# A nanobody against the Asn-centred loop of UPF0235 protein X474_01765

An asparagine sat in a short loop just past the end of a helix in the bacterial UPF0235 protein X474_01765. Lysines and arginines flanked it, and a second helix nearby offered a glutamate and another lysine. A 124-residue nanobody was modelled against this surface and altered one replacement at a time. The structures and all effects on binding described here came from computation, and nothing was tested at the bench.

Target sequence: MLELKPSADGVSFAVKVTPRASKDSLNGVVEGVLKIRLNAPPVDGAANKALVRFLAKTLNTSKSRVKIISGEKSRQKRIKVSGITPEEVKKGLGV

Starting nanobody: QVQLQESGGGLVQPGGSLRLSCAASGRILSEFRTGWFRQAPGKGREFVASIVGDDDDTDYTDSVKGRFTISRDNAKNTMYLQMNNLKPEDTATYYCARIKPGARDYSASNADHWGQGTQVTVSS

Modelled complex:
């Protein structure tokens, strides 16, 4: 089960990113961490932009409401989405 | 408090064009996916088109692809639906609405902040 940490203005959760995939996709949850495959090179800026765009599209929200709050240079990152509930995140991510 | 208001409906001939407007208050257009739905007499509300503002990421129901274009203007805080080559089956009340965050499809139950609607009638 994805570990979600609610706050006053949103929800945060951990992701693990695999770059150089054939398409952007959700790849399940392992030990509370959401696995994501991205069609992006493993260059920090490109992968991070693809991650934010993918999550924003998946959750029907703007990219400005999706932030990488830690792990910008790591495959394991913490994401915060503003203005969303844990229930909405679970629904949108299928978890 | 109403955040979305539709306008621009009317009576048009088949093959004609019409542009609908959805005036917004607050940040609903800039922060969320929003879109157009329509309801023909005796039917439920069905999805027409959606847009999320950052990248102009759009979706359309198949029956309107190539004929309808959704857009928005941030300076006017307004979403639009340009409807070209209108057909009698496009006759409906058109609504703008927010697509709920986390929605997995465009069913009407996954939309909220509905406007009051504007009538589009396409008659020969």
């Amino acid at each position: 089960m994805l570990e979600l940490k609610p706050s006053a203005d949103g929800v945060s959760f951990a992701v693990k990113v695999t770059p150089r995939a054939s398409k952007d996709s959700l790849n399940g949850v392992v030990e509370g961490v959401l696995k994501i495959r991205l069609n992006a090179p493993p260059v920090d800026g490109a992968a991070n932009k693809a991650l934010v765009r993918f999550l924003a599209k998946t959750l029907n929200t703007s990219k400005s409401r999706v932030k990488i709050i830690s792990g910008e240079k790591s495959r394991q990152k913490r994401i915060k989405v503003s203005g969303i509930t844990p229930e909405e995140v679970k629904k949108g991510l299928g978890v | 408090q109403v955040q979305l208001q539709e306008s621009g409906g009317g009576l048009v001939q088949p093959g004609g064009s019409l542009r609908l407007s959805c005036a917004a208050s607050g940040r609903i257009l800039s922060e969320f996916r929003t879109g157009w739905f329509r309801q023909a007499p005796g039917k439920g509300r069905e999805f027409v088109a959606s847009i999320v503002g950052d990248d102009d990421d759009t979706d359309y129901t198949d029956s309107v692809k190539g004929r309808f274009t959704i857009s928005r203007d941030n300076a006017k805080n307004t979403m639009y639906l340009q409807m070209n080559n209108l057909k009698p089956e496009d006759t409906a009340t058109y609504y703008c609405a927010r697509i709920k965050p986390g929605a997995r499809d465009y069913s009407a139950s996954n939309a909220d902040h509905w406007g009051q609607g504007t009538q589009v009638t396409v008659s020969s």

Residues are numbered sequentially along each chain, without an antibody numbering scheme. At the start, the nanobody's CDR1 lay along the target's Asn60 to Ser62, CDR2 faced Lys57 and Lys63, and CDR3 reached from Asn60 toward Glu88 and Lys91. Each step was made on the best design so far and compared with it.

## The three CDRs around Asn60

The first step changed alanine 103 to glycine in CDR3, where the alanine's backbone hydrogen-bonded to the target's Asn60. Predicted binding was essentially unchanged. Glycine kept that bond, and the backbone of the nanobody's Lys100 also reached Asn60. The methyl group apparently contributed little, as suits a contact made by the main chain. Alanine stayed.

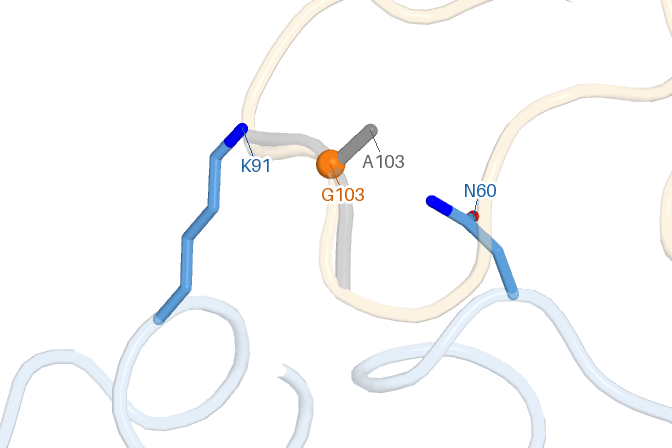
Alanine 103 to glycine near the target's Asn60 and Lys91, with the old side chain in gray, the new one in orange and target residues in blue. Throughout, dashed lines are the polar contacts of just the one model drawn; the text follows the consensus of the predictions, so the two can differ.

Next door, glycine 102 to arginine replaced a residue whose backbone bonded to the backbones of the target's Leu59 and Gly92. The variant ranked far worse and was dropped. It could not be placed reliably on the target, so it had no contacts to interpret. A positive charge near the target's Lys91 may have been unwelcome, even with Glu88 close by.

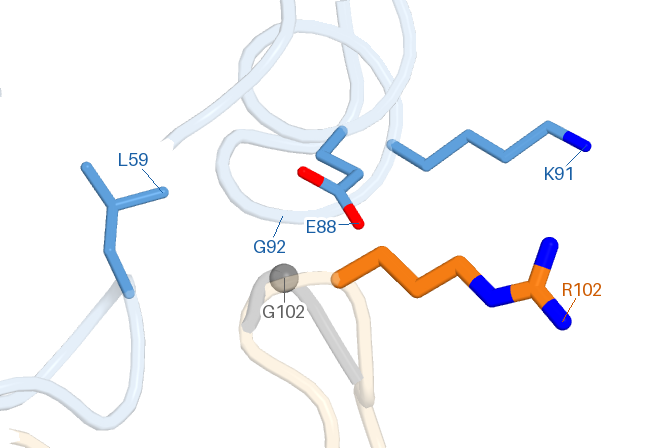
Glycine 102 to arginine, with the target's Leu59, Glu88, Lys91 and Gly92.

In CDR2, Asp54 rested against the target's Ser62 and Lys63 and hydrogen-bonded to the Lys63 backbone. With aspartate 54 to tyrosine, predicted binding was greatly reduced, and the aspartate was kept. No dependable binding geometry emerged. A short carboxylate is well suited to accepting a bond from a backbone amide, and a large ring probably could neither do that job nor fit the space.

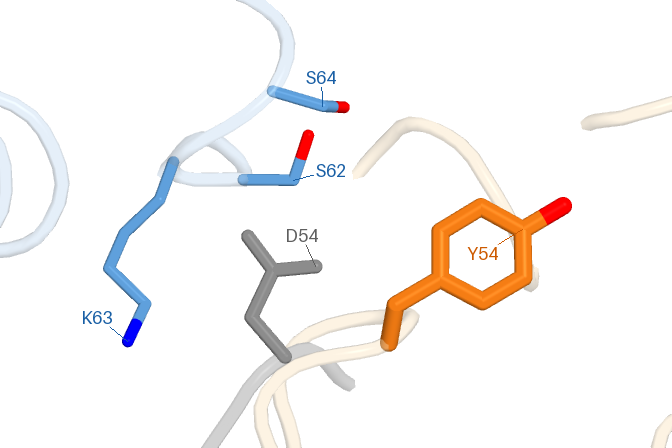
Aspartate 54 to tyrosine beside the target's Ser62, Lys63 and Ser64.

Glutamate 31 to leucine altered a CDR1 residue that lay against the target's Arg65 and used its backbone to bond with Thr61 and Ser62. The two designs ranked about equally. Leucine preserved all these contacts, although the nanobody's Gly102 lost its bond to the target's Leu59. The main chain seemed to matter more here than the charge, and Glu31 remained.

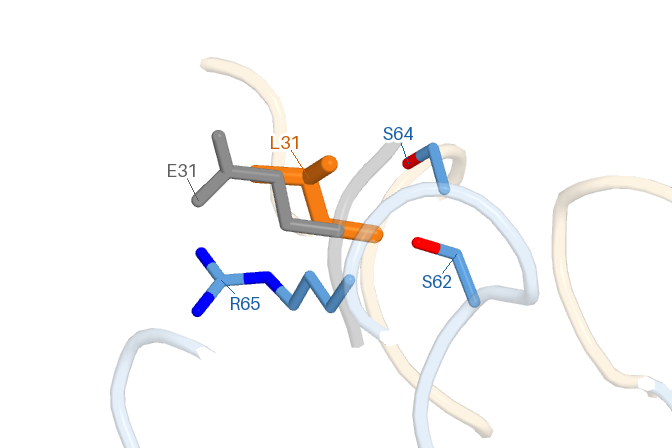
Glutamate 31 to leucine, shown with the target's Ser62, Ser64 and Arg65.

The nanobody's Arg33 lay against the target's Asn60 and hydrogen-bonded to it, both backbone to backbone and through a side chain. After arginine 33 to aspartate, the design was predicted to bind much worse, and its position on the target became uncertain. Aspartate is far shorter and cannot donate hydrogen bonds as a guanidinium group does, so it probably could not engage the asparagine in the same way. The starting sequence was still the best design so far.

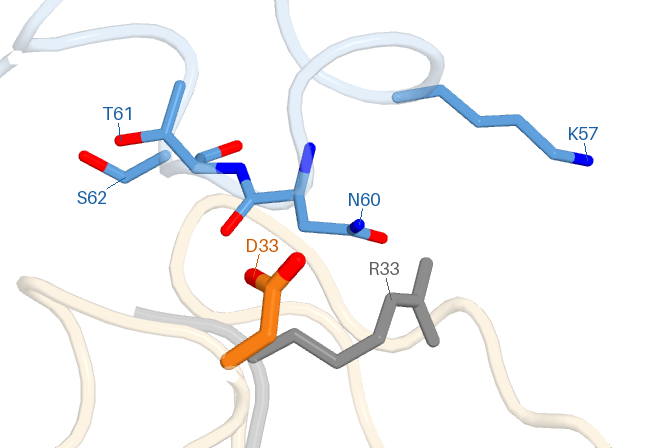
Arginine 33 to aspartate, overlaid on the earlier design's pose, with the target's Lys57, Asn60, Thr61 and Ser62.

## The CDR3 tip beside Glu88 and Lys91

Glycine 102 to isoleucine put a branched hydrocarbon where the backbone met the target's Leu59 and Gly92. Predicted binding fell sharply, and the replacement was discarded. The model settled on no trustworthy arrangement of the complex. Isoleucine branches right next to the main chain and may have crowded this close approach.

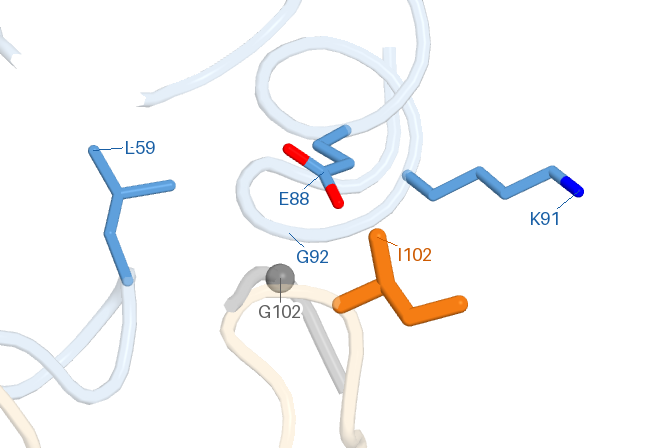
Glycine 102 to isoleucine among the target's Leu59, Glu88, Lys91 and Gly92.

The following step, glycine 102 to lysine, offered a flexible amine at the same backbone contact with the target's Leu59 and Gly92. It ranked far worse and was not kept. Once more the docking was unreliable. Together with arginine, it suggested that positive charge was poorly tolerated here.

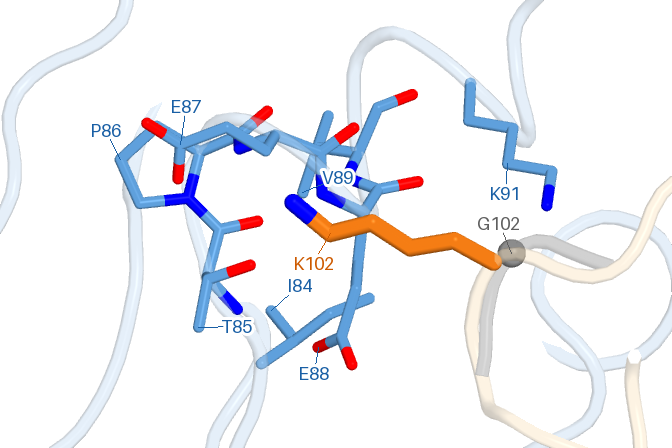
Glycine 102 to lysine, overlaid on the earlier design's pose, near target residues including Ile84, Glu88 and Lys91.

Glycine 102 to glutamate placed an acid at that same contact with the target's Leu59 and Gly92. Predicted binding was improved, and this became the best design so far. Glu102 gave up glycine's backbone bonds and lay against the target's Glu88 and Lys91. The loop's other contacts shifted too: the backbones of Lys100 and Pro101 gained bonds to the target's Asn60, while Arg104 and Asn110 let go of Lys91.

Size alone therefore did not explain the earlier results at this position. An acid might suit the neighbourhood of Lys91, but no salt bridge appeared, and the carboxylate sat close to the like charge of Glu88. The benefit may instead have come from reseating CDR3 on Asn60.

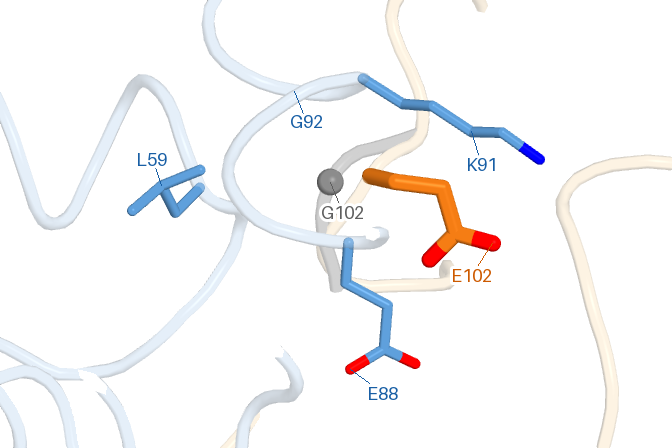
Glycine 102 to glutamate, with the target's Leu59, Glu88, Lys91 and Gly92.

In this design, the nanobody's Pro101 touched the target's Ile84 and bonded through its backbone to Asn60. Proline 101 to valine was predicted to bind better and was carried forward alongside Glu102. Valine kept both contacts and also reached Glu88, while the nanobody's Arg104 came to rest on the target's Gly94. A small hydrophobic side chain is a natural partner for Ile84, and removing the proline ring may have let the loop settle more comfortably.

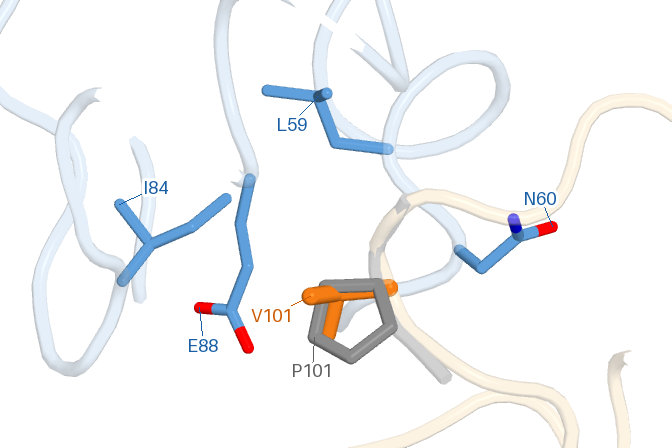
Proline 101 to valine, with the target's Leu59, Asn60, Ile84 and Glu88.

## CDR1 and CDR3 on either side of the target loop

Phenylalanine 32 to histidine changed a CDR1 ring that lay against the target's Arg65. The variant ranked worse, so phenylalanine stayed. Histidine only grazed Asn60 and Arg65. The larger, less polar ring probably made a better surface for the arginine to lie on.

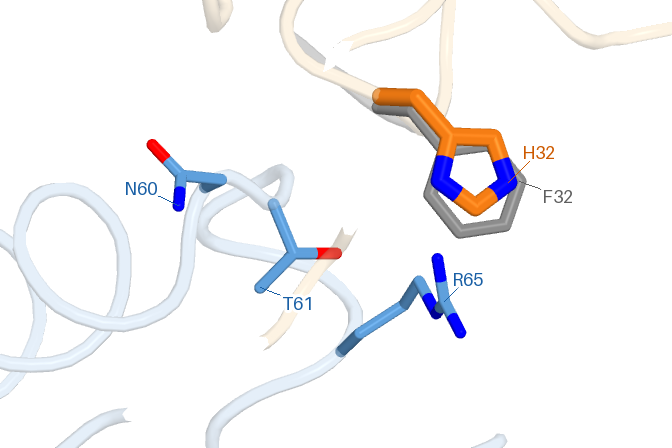
Phenylalanine 32 to histidine near the target's Asn60, Thr61 and Arg65.

Glutamate 102 to glycine removed the side chain lying against the target's Glu88 and Lys91, this time with Val101 in place. Predicted binding was greatly reduced, and Glu102 was retained. Glycine recovered its backbone bonds to the target's Leu59 and Gly92, but Val101 lost its bond to Asn60. This supported the idea that the glutamate helped hold CDR3 against the asparagine, and that this was worth more than glycine's own bonds.

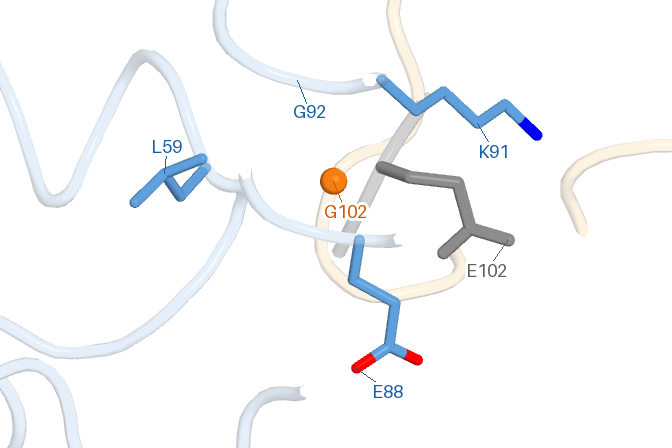
Glutamate 102 to glycine, with the target's Leu59, Glu88, Lys91 and Gly92.

Arginine 33 to aspartate was then made in the design carrying Val101 and Glu102, where Arg33 still lay on the target's Asn60 and hydrogen-bonded to it. The result ranked far worse, and arginine stayed. As before, no credible placement was found. The altered CDR3 evidently could not make up for this change in CDR1.

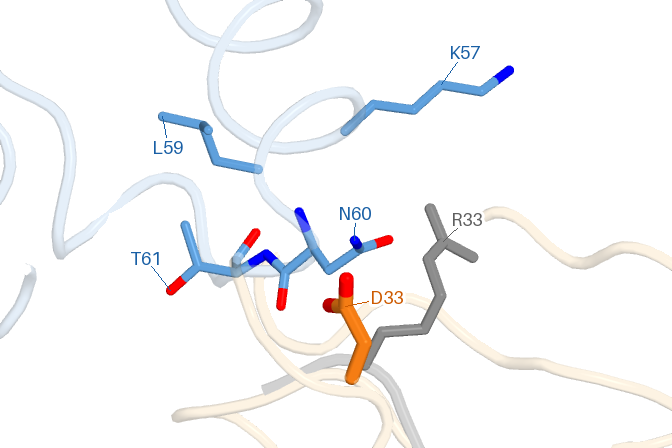
Arginine 33 to aspartate, overlaid on the earlier design's pose, with the target's Lys57, Leu59, Asn60 and Thr61.

## The Lys57 and Lys91 flanks

Valine 52 to leucine lengthened a CDR2 side chain that had touched only the target's Thr61. Predicted binding was improved, making this the best design so far. Leucine kept Thr61 and extended to Lys57 and Asn60. Its extra carbon likely filled space between the helix end and the loop, where the hydrocarbon parts of lysine and threonine can offer a nonpolar surface.

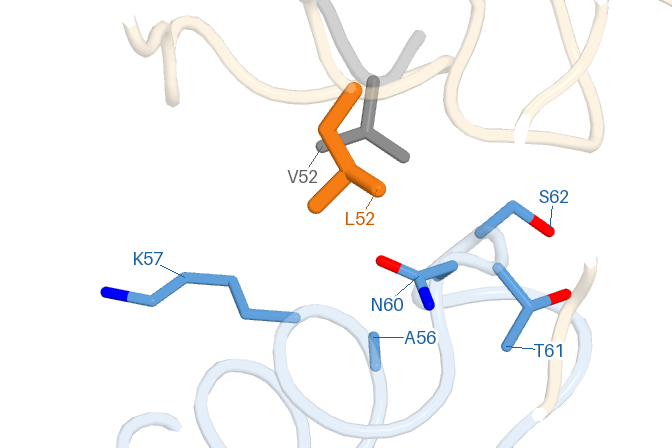
Valine 52 to leucine, with the target's Ala56, Lys57, Asn60, Thr61 and Ser62.

Nearby, the nanobody's Asp57 lay against the target's Lys57 and formed a salt bridge with it. Aspartate 57 to asparagine left predicted binding about the same and was not adopted. Asparagine kept the contact without the bridge. Exposed ion pairs often gain little over their interactions with water, which may have been the case here.

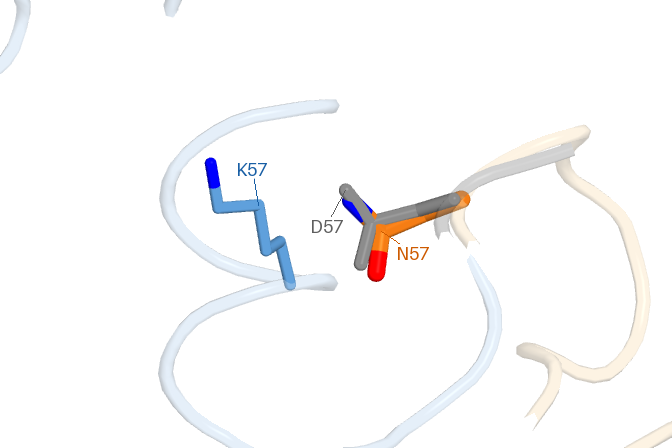
Aspartate 57 to asparagine beside the target's Lys57.

Back in CDR3, glutamate 102 to phenylalanine exchanged the acid lying against the target's Glu88 and Lys91 for an aromatic ring. This design was predicted to bind worse, so glutamate remained. The ring touched the same residues and removed the close pairing of like charges, so the contacts did not explain the loss. A flexible, acidic side chain may simply have suited this charged surface better.

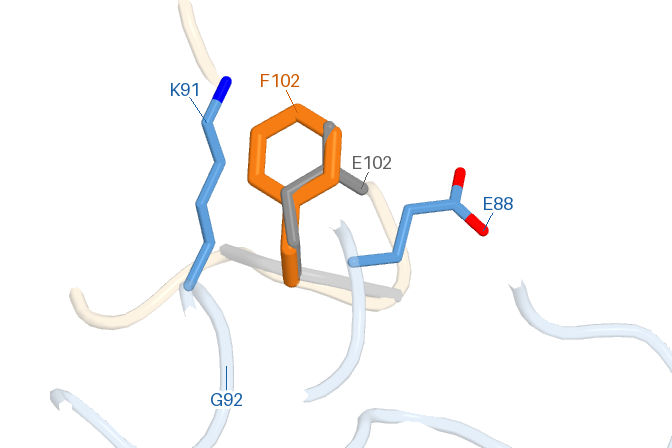
Glutamate 102 to phenylalanine, with the target's Glu88, Lys91 and Gly92.

In CDR2, Asp55 now leaned on the target's Arg53 and formed salt bridges with Arg53 and Lys63. With aspartate 55 to serine, the ranking hardly moved, and aspartate was kept. Serine lost the bridges and merely brushed Lys63. These ion pairs, too, apparently added little.

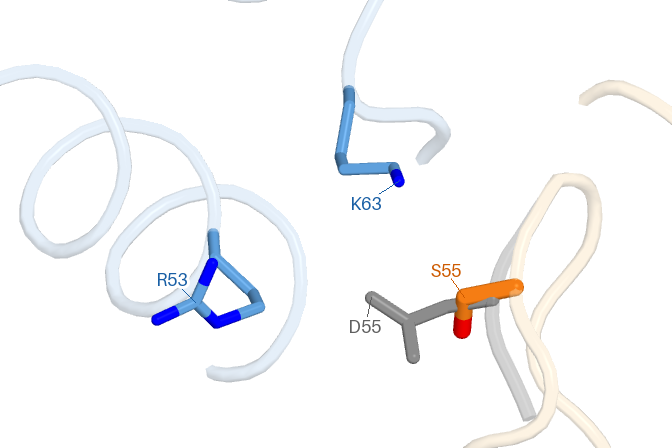
Aspartate 55 to serine near the target's Arg53 and Lys63.

Aspartate 57 to threonine again replaced the nanobody's salt-bridge partner for the target's Lys57. Predicted binding was effectively unchanged, and Asp57 stayed. Threonine still touched the lysine, while the nanobody's Arg33 gained a bond to the target's Lys57 backbone and Ile99 met Asn60. Those additions brought no clear benefit, and the result agreed with asparagine in suggesting that the charge was dispensable.

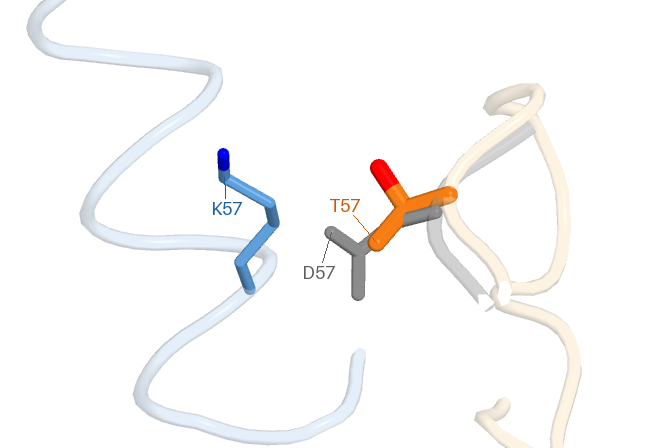
Aspartate 57 to threonine beside the target's Lys57.

## The assembled interface

The best design overall carried valine 52 to leucine, proline 101 to valine and glycine 102 to glutamate. It ranked far better than the start, and its interface was predicted with confidence.

Final nanobody: QVQLQESGGGLVQPGGSLRLSCAASGRILSEFRTGWFRQAPGKGREFVASILGDDDDTDYTDSVKGRFTISRDNAKNTMYLQMNNLKPEDTATYYCARIKVEARDYSASNADHWGQGTQVTVSS

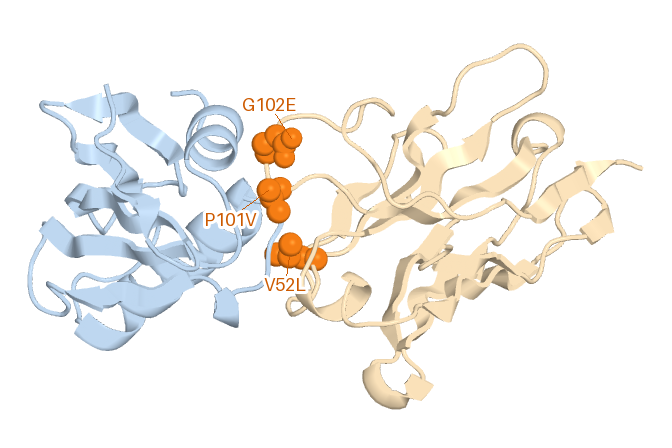
The whole final complex, with the target in pale blue, the nanobody in pale orange and the side chains that differ from the start as orange spheres.

## What this target wants

The predictions favored a binder that surrounded the target's Asn60. The nanobody's Arg33 engaged it from CDR1, the backbones of Lys100, Val101 and Ala103 bonded to it from CDR3, and Leu52 covered it from CDR2. Around that centre, they favored leucine over valine at binder position 52, a phenylalanine ring at 32 against the target's Arg65, and a short acid at 54 against the Lys63 backbone. In CDR3, they preferred valine to proline at 101, facing the target's Ile84, and glutamate at 102, between Glu88 and Lys91.

The replacements to avoid, by these predictions, were aspartate at 33, tyrosine at 54, and arginine, lysine, isoleucine or a return to glycine at 102. Histidine at 32 and phenylalanine at 102 carried smaller penalties. Binder positions 31, 55, 57 and 103 tolerated the alternatives tried. Although the site was rich in positive charge, the salt bridges from Asp55 and Asp57 could each be removed at little predicted cost, and the close fit around Asn60 appeared to count for more.